# Reading an antibody interface, one substitution at a time

The target is the protein with UniProt accession Q9LSS7: MGNTSDDDKILSYEDVVLRRSDLDILNGPIFLNDRVIEFYLSFLSTVHSSTTISLIPPSIAFWISNCPDTEYLKDFMKPLNLRDKDLLILPVNDNSNVEVAEGGLHWSLLVYYKEANTFVHHDSYMGVNRWSAKQLFKAVSPFVSNGDASYKECTDTPQQKNGYDCGVFLLATARVICEWFSSGGMKNRDELWFANVKETVPDLVNHLREEILALIKKLMSESVSK

The starting binder is an antibody Fv, made of heavy-chain and light-chain variable domains: VH: QVQLQESGPGLVKPSQTLSLTCSFSGFSLSTSSVGVGWIRQPSGKGLEWLAYIYWDRYKSYNPSLKSRLTISKDTSKNQVSLKITSVTAADTAVYFCARYPAITFDYWGQGTLVTVSS VL: DIQMTQSTSSLSASVGDRVTITCRASQRITNWLAWYQQKPGKAVKLLIYYASSLQSGVPSRFSGSGSGTDYTLTISSLQQEDFATYFCQQSYSEPVTFGQGTKLEIK

In silico complex, binder last:
């Protein structure tokens, strides 16, 4: 009974409305849904409040990958102003059926870094989203470069240890990359954020669900007080 | 080429501690984001997962055996060790080690037979 | 714990036959399913991961399918070297669990 009208709203944060069932998802050994992903990406956007970073919502990334009409895609992409961004964070899902809202089984992350003119795919499950990530890369690349951006599969991405934490790996990786960028970014073109991700993400994923829950509870309390 | 090989005592008496070592080549836990796990198979029976340890020191144990199991690694020697305390005849099995990048055990050793007998 | 059930413990077939081996999980495992081949005295070999992805070096006559709780390993044209025991395995949730195996006997 996912997005049914009988699920109580608990928080409005930016453009995301969280519901009681989203807390259950975070507490359990359960696959993270679009709402939790979008919520935390929106939170990272406010923490790293920069006009040059864009964290793309899952629904937007999905639509971009699956838009059948090139002219609609151009009109859709114009107001996003992606050419002005130095860092893009794009969630990847393996759902290719536009008629099924909850069809995907795996989350991963595609990142564009303008200074290196490179898209990097981070997949916590043996690269199984490679095809979906390449489709998103092809769709986005013309709007951030002159079609000459390179694509890299990061084979040293930390790997998930169960069937339900791929979304947690996506968010942890996105957070580490945002922190890397905000701290000054590239020192070495061949390294980028890869060492930071490898060193930080494995420990972060062990408690990120609890951190997100605590954050949601804090924001709920603040919205009532204010 | 990835290879793993188990070594163990062959024969262990009841109530003693069983110690196993997995030696591997073709990858390293210092440079690869993978783990190594242990699986056992009693004669004519199915496979039972025991434990794994990851490059980042994360460890996981089968809950039914957790109080008796200790997994450790020596990254410089490309070795992973498993200890099982207080063994009984029920611990008689072929013991395998295998590489565990995620989800699957993609490369296995040939196994080593351990018999628990007085 | 997620239990993996292979309803057939033994199966006989001839060279050239199409063979299917089934595996059922006690709950949905969302394609977190692998297939292994075990021959007596040999290292276990990974065949299929993520329900349908073929491991490198595995012949294309092997394929995997299924979703949710029900999964199938298919050998499209059985060869002499395919005599073995086949196991399924889930890693959706710990503990990691295996099916009890299906022994394929070639006549």
């Amino acid at each position: 009974m996912g997005n049914t009208s009988d699920d109580d709203k608990i928080l409005s944060y930016e453009d995301v409305v969280l519901r009681r069932s989203d807390l259950d998802i975070l507490n359990g050994p359960i696959f993270l849904n679009d709402r939790v992903i979008e919520f935390y990406l929106s939170f990272l956007s406010t923490v790293h409040s920069s006009t040059t970073i864009s964290l793309i919502p899952p629904s937007i990334a999905f639509w971009i990958s699956n838009c059948p009409d090139t002219e609609y895609l151009k009109d859709f992409m114009k107001p996003l102003n992606l050419r002005d961004k130095d860092l893009l964070i794009l969630p990847v899902n393996d759902n290719s059926n536009v008629e099924v809202a909850e069809g995907g089984l795996h989350w991963s992350l595609l990142v564009y870094y303008k200074e290196a003119n490179t898209f990097v795919h981070h997949d916590s499950y043996m690269g199984v989203n490679r095809w979906s990530a390449k489709q998103l890369f092809k769709a986005v690349s013309p709007f951030v470069s002159n079609g000459d951006a390179s694509y890299k599969e990061c084979t040293d991405t930390p790997q998930q240890k169960n069937g339900y934490d791929c979304g947690v790996f996506l968010l942890a990786t996105a957070r580490v990359i945002c922190e890397w960028f905000s701290s000054g970014g590239m020192k070495n073109r061949d390294e980028l954020w890869f060492a930071n991700v490898k060193e930080t993400v494995p420990d972060l994923v062990n408690h990120l669900r609890e951190e997100i829950l605590a954050l949601i509870k804090k924001l709920m309390s603040e919205s009532v007080s204010k | 080429q990835v290879q793993l090989q188990e070594s163990g005592p062959g024969l262990v008496k009841p109530s003693q501690t069983l110690s196993l070592t997995c030696s591997f080549s073709g990858f390293s836990l210092s440079t690869s984001s993978v783990g190594v796990g242990w699986i056992r198979q009693p004669s004519g029976k199915g496979l039972e997962w025991l434990a794994y340890i990851y490059w980042d020191r994360y460890k996981s144990y089968n809950p039914s055996l957790k109080s008796r199991l200790t997994i450790s690694k020596d990254t410089s020697k490309n070795q992973v060790s498993l200890k099982i305390t207080s063994v009984t005849a029920a611990d008689t099995a072929v013991y395998f080690c295998a590489r565990y990048p995620a989800i699957t055990f993609d490369y296995w050793g040939q196994g080593t037979l351990v018999t628990v007998s007085s | 714990d997620i239990q993996m059930t292979q309803s057939t413990s033994s199966l006989s077939a001839s060279v050239g036959d199409r063979v299917t081996i089934t595996c059922r999980a006690s709950q949905r495992i969302t394609n977190w399913l692998a297939w292994y081949q075990q021959k007596p005295g040999k290292a276990v070999k990974l065949l299929i991961y993520y329900a349908s992805s073929l491991q490198s070096g595995v012949p294309s006559r092997f394929s995997g399918s299924g979703s949710g709780t029900d999964y199938t390993l298919t050998i499209s044209s059985l060869q002499q070297e395919d005599f073995a025991t086949y196991f399924c395995q889930q890693s959706y949730s710990e503990p990691v669990t295996f099916g009890q195996g299906t022994k394929l006997e070639i006549k």

The site lies mostly on the target's loops. It includes a largely polar stretch from Q159 to Y164, a more hydrophobic group formed by Y125, M126 and V128, and the helical residues K198 and P202. Residues are numbered sequentially along each chain, so antibody positions may differ from those in standard schemes.

Every structure and every effect on binding described here is computed, not measured. Each step alters the best design so far, called the parent sequence, and is compared with it.

## CDR-H2, CDR-H3 and CDR-L3

Step 1 pairs heavy-chain Y58E with light-chain V96H, and is predicted to weaken binding slightly. It trades an aromatic ring for an acid in CDR-H2 and a small hydrophobic side chain for a polar ring in CDR-L3. Neither the starting design nor this variant settles into a reliable position on the target, so contacts cannot explain the difference. The parent sequence stays as it is.

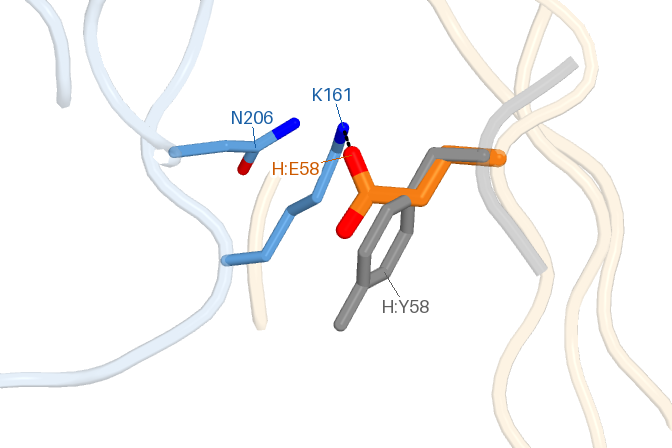
Heavy-chain Y58E is shown with target K161 and N206, with the old side chain in gray, the new one in orange and target residues in blue. The close-ups each come from a single predicted structure, whose polar contacts are dashed; the text goes by what most predictions agree on, which may be fewer bonds.

Step 2 combines heavy-chain A102E with light-chain V96F, and is expected to reduce affinity. CDR-H3 receives a negative charge and CDR-L3 a nonpolar ring. The antibody's placement is still uncertain, and the loss cannot be assigned to either substitution. Both are dropped.

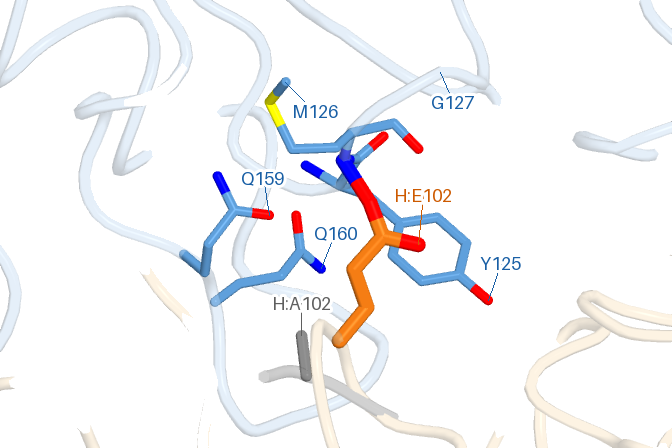
Heavy-chain A102E is shown with target Y125, M126, G127, Q159 and Q160.

Step 3, heavy-chain Y58D with light-chain V96Y, is predicted to strengthen binding greatly. Where the parent sequence has no dependable binding mode, this variant has a well-defined one. Heavy-chain D58 forms a salt bridge with target K161, while light-chain Y96 hydrogen-bonds to the backbone of the same lysine.

Recognizing both the charge and the backbone of one residue plausibly fixes the antibody in place. The glutamate and the rings of the earlier steps do not achieve this, which suggests that precise geometry matters, although paired substitutions leave the individual contributions unresolved. Both enter the parent sequence.

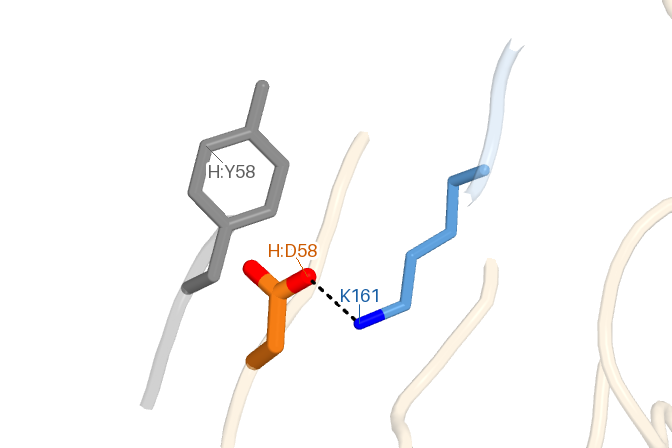
Heavy-chain Y58D is shown with target K161.

## Aromatic side chains in CDR-L3 and CDR-H2

In step 4, light-chain Y92F is expected to reduce affinity sharply. The original tyrosine lies against target G163 and Y164, shares a backbone-to-backbone hydrogen bond with G163, and also hydrogen-bonds to the backbone of target P29. Phenylalanine lacks only the hydroxyl, yet the antibody can no longer be placed with confidence. The polar tip seems to matter in this setting, and the tyrosine stays.

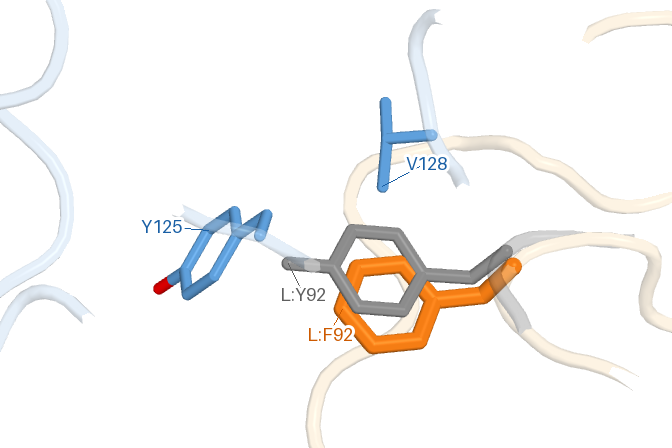
Light-chain Y92F is shown with target Y125 and V128, with the old binder superimposed on the new pose.

Heavy-chain W55D, in step 5, is predicted to weaken binding severely. The tryptophan rests against target K198, whereas the aspartate variant has no well-defined binding mode. An acid may look like a natural partner for lysine, but lysine also has a long hydrocarbon stem, which a broad ring can cover and a short carboxylate cannot. That may be the loss here, and the substitution is discarded.

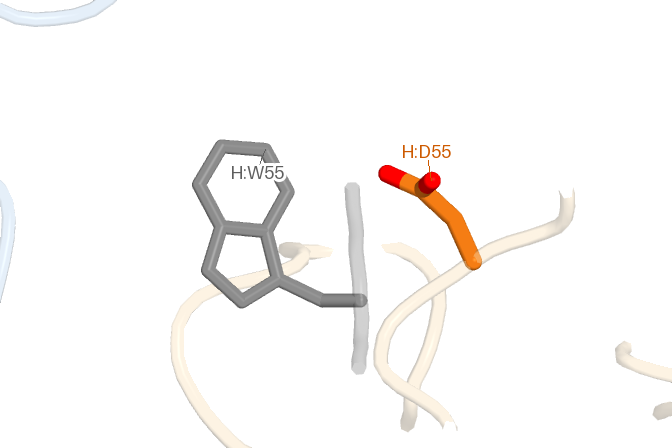
Heavy-chain W55D is shown with the old binder superimposed on the new pose and no target residue near enough to draw.

## Position 103 in CDR-H3

Step 6 introduces heavy-chain I103E, which is expected to reduce affinity greatly. The isoleucine sits among target Y125, Q160, K161 and N162, and with glutamate the whole arrangement becomes uncertain. Despite the nearby lysine, enclosing a charge here may cost more than any pairing returns. The parent sequence is unchanged.

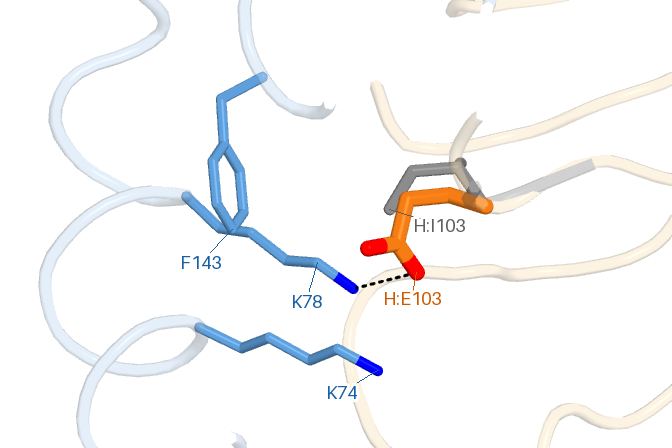
Heavy-chain I103E is shown with target K74, K78 and F143, with the old binder overlaid on the new pose.

With heavy-chain I103F in step 7, binding is again predicted to weaken greatly. Phenylalanine preserves the hydrophobic character, but the isoleucine's contacts give way to an unreliable placement. A rigid ring is probably too bulky for the space, and it is not kept.

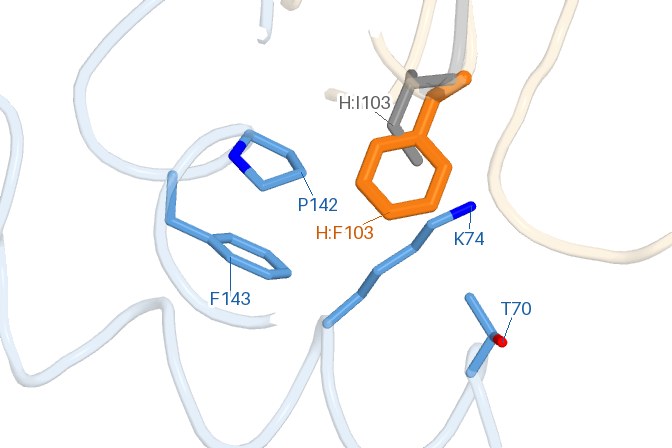
Heavy-chain I103F is shown with target T70, K74, P142 and F143, with the old binder overlaid on the new pose.

Step 8 introduces heavy-chain I103S, which is expected to enhance affinity greatly. Serine gives up the isoleucine's contacts with target Q160 and N162, stays against K161, and replaces packing against Y125 with a hydrogen bond. Elsewhere, heavy-chain A102 now meets target K161, and light-chain W32 meets target N162.

The predicted gain comes despite lost hydrogen bonds from light-chain Y50 to target D94 and from light-chain Y92 to the backbone of target P29. The P29 bond is therefore unlikely to be the whole explanation for step 4. Taken together, the variants at heavy-chain 103 suggest a tight space suited to a small, uncharged, polar side chain. Serine joins the parent sequence.

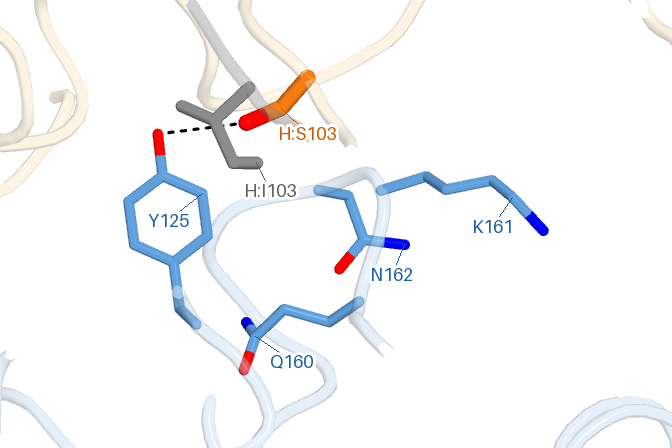
Heavy-chain I103S is shown with target Y125, Q160, K161 and N162.

## The light-chain framework and CDR-L1

Step 9, light-chain Y49N, is predicted to weaken binding by a wide margin. Although it belongs to the framework, this tyrosine presses against target M126, and with asparagine the complex loses its clear geometry. Methionine pairs well with aromatic rings, and a short amide probably cannot supply the same surface. The tyrosine is retained.

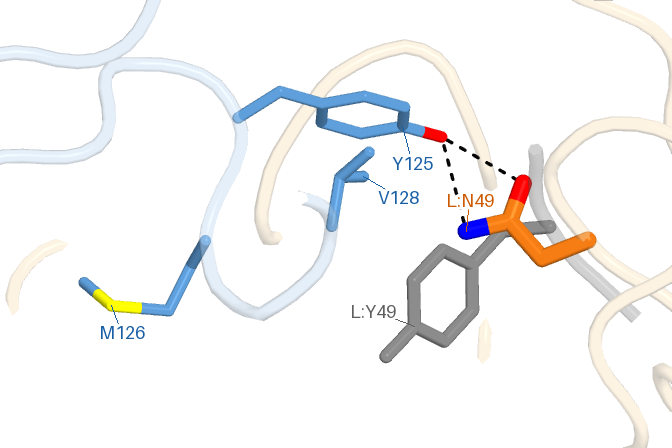
Light-chain Y49N is shown with target Y125, M126 and V128.

In step 10, light-chain W32N is expected to reduce affinity. Tryptophan spans target Y125, Q160, N162 and G163 and hydrogen-bonds to the G163 backbone, while asparagine keeps only the packing against G163. Heavy-chain A102 also loses touch with target Q159 and K161.

New contacts do appear: heavy-chain T31 and S33 form hydrogen bonds with target K198 and D156, respectively, and heavy-chain D56 makes a salt bridge with target K161. They apparently fail to make up for the missing ring, and the parent sequence stands.

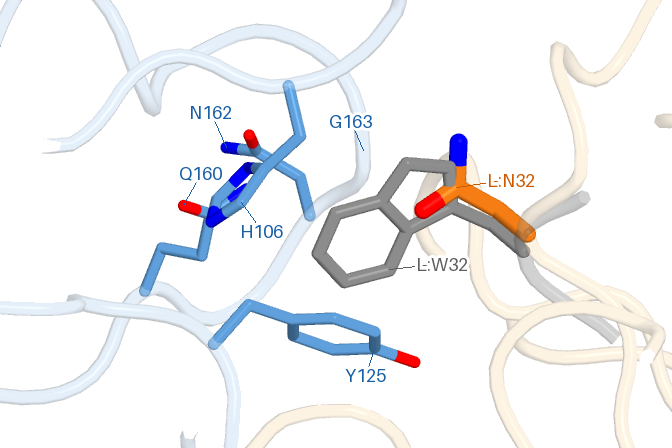
Light-chain W32N is shown with target H106, Y125, Q160, N162 and G163.

At the same position, step 11 makes light-chain W32Y and is predicted to strengthen binding greatly. Tyrosine still lies against target Y125 and G163. It gives up the N162 contact and the hydrogen bond to the G163 backbone, and hydrogen-bonds to target H106 and Q160 instead.

CDR-H3 adjusts too. Heavy-chain P101 meets target M126, while heavy-chain A102 leaves target K161 to rest against Y125 and bond to it through its own backbone. A slimmer ring with a hydroxyl may preserve the useful packing while letting the neighboring loop fit more closely. This substitution is carried forward.

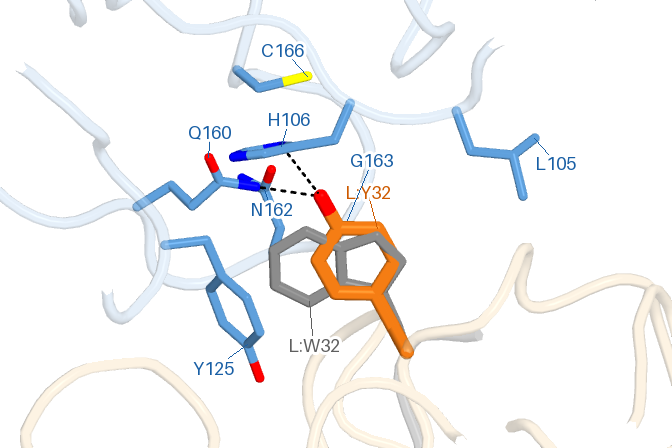
Light-chain W32Y is shown with target residues including H106, Y125, Q160 and G163.

## CDR-L3 and CDR-H1

Light-chain Y96D, in step 12, is expected to reduce affinity steeply. The tyrosine's hydrogen bond to the backbone of target K161 disappears, and aspartate finds no lasting partner on the target. Heavy-chain Y100 also loses contact with that lysine, and heavy-chain A102 and S103 lose their hydrogen bonds to target Y125. The tyrosine thus appears both to reach the target and to support CDR-H3, and it stays.

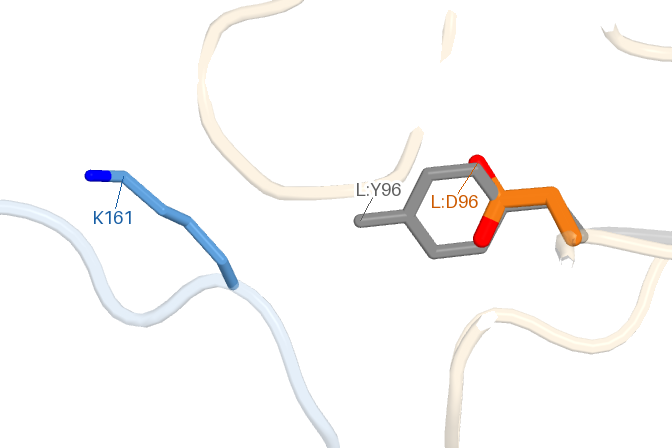
Light-chain Y96D is shown with target K161.

Step 13 makes light-chain E94Y and is predicted to weaken binding. The glutamate only grazes target K161, and tyrosine makes no consistent contact at all. Heavy-chain A102 meanwhile loses its backbone hydrogen bond to target Y125 and its packing against Q159. Opposite charges attract without close contact, so the acid may contribute more than its position suggests. It remains in the parent sequence.

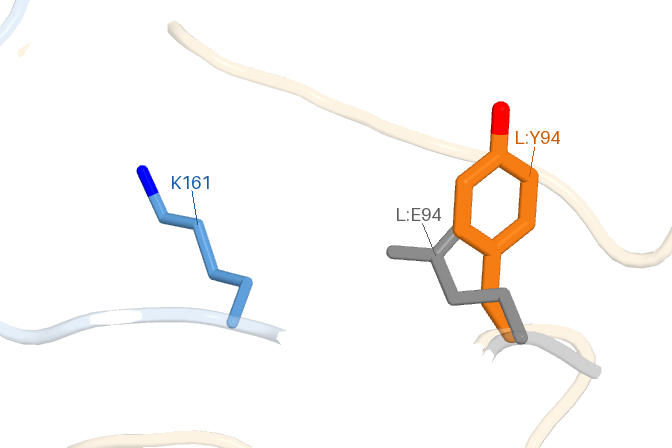
Light-chain E94Y is shown with target K161.

In step 14, heavy-chain T31Y is expected to leave affinity about the same. Threonine just brushes target D156 and K198, while tyrosine hydrogen-bonds to K198 through its backbone, without using the ring. Heavy-chain W55 gains contact with target P202, but light-chain Y32 loses its hydrogen bond to target H106. These shifts may cancel, and the substitution is not adopted.

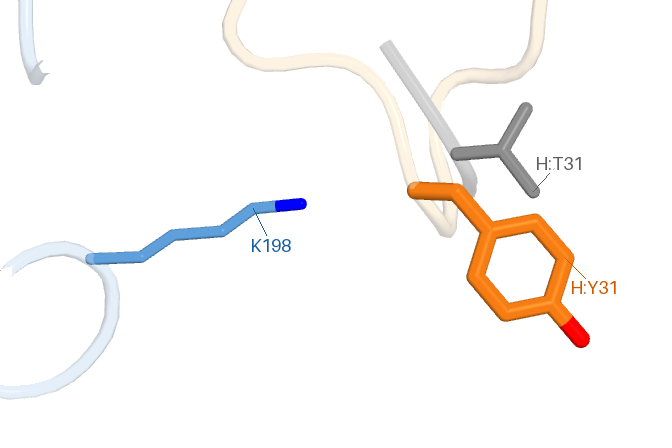
Heavy-chain T31Y is shown with target K198.

## The interface as a whole

The best design comes from step 11. It carries heavy-chain Y58D/I103S and light-chain W32Y/V96Y, and is predicted to bind far more strongly than the starting design, through a confidently modelled interface.

Its sequence is: VH: QVQLQESGPGLVKPSQTLSLTCSFSGFSLSTSSVGVGWIRQPSGKGLEWLAYIYWDRDKSYNPSLKSRLTISKDTSKNQVSLKITSVTAADTAVYFCARYPASTFDYWGQGTLVTVSS VL: DIQMTQSTSSLSASVGDRVTITCRASQRITNYLAWYQQKPGKAVKLLIYYASSLQSGVPSRFSGSGSGTDYTLTISSLQQEDFATYFCQQSYSEPYTFGQGTKLEIK

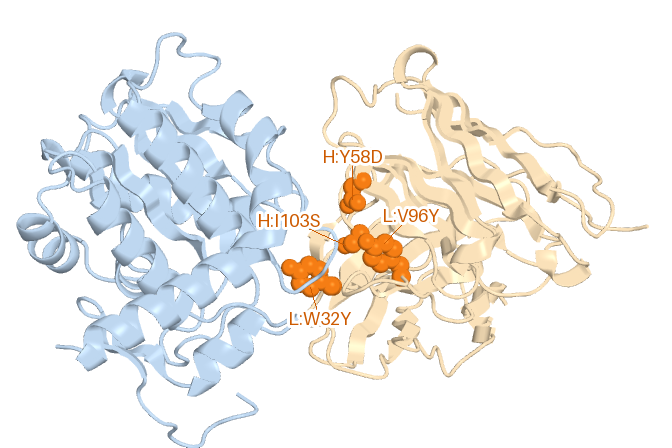
The final complex is shown with the target in pale blue, the binder in pale orange and side chains that differ from the start as orange spheres.

The predictions favor a binder that surrounds target K161 and Y125. For the lysine, that means an aspartate at heavy-chain 58, a tyrosine at light-chain 96 to reach its backbone, and aromatic packing from heavy-chain Y52, Y54 and Y100, with light-chain E94 nearby. Around target Y125, they favor a small hydroxyl-bearing residue at heavy-chain 103 and a tyrosine at light-chain 32, which also reaches target H106 and Q160.

Aromatic side chains complete the modelled interface: light-chain Y49 against target M126 and V128, light-chain Y92 against target G163 and Y164, and heavy-chain W55 against target K198. The predictions argue against replacing contacting rings with short polar or acidic side chains, removing the hydroxyl of light-chain Y92, or putting a bulky ring or a negative charge at heavy-chain 103.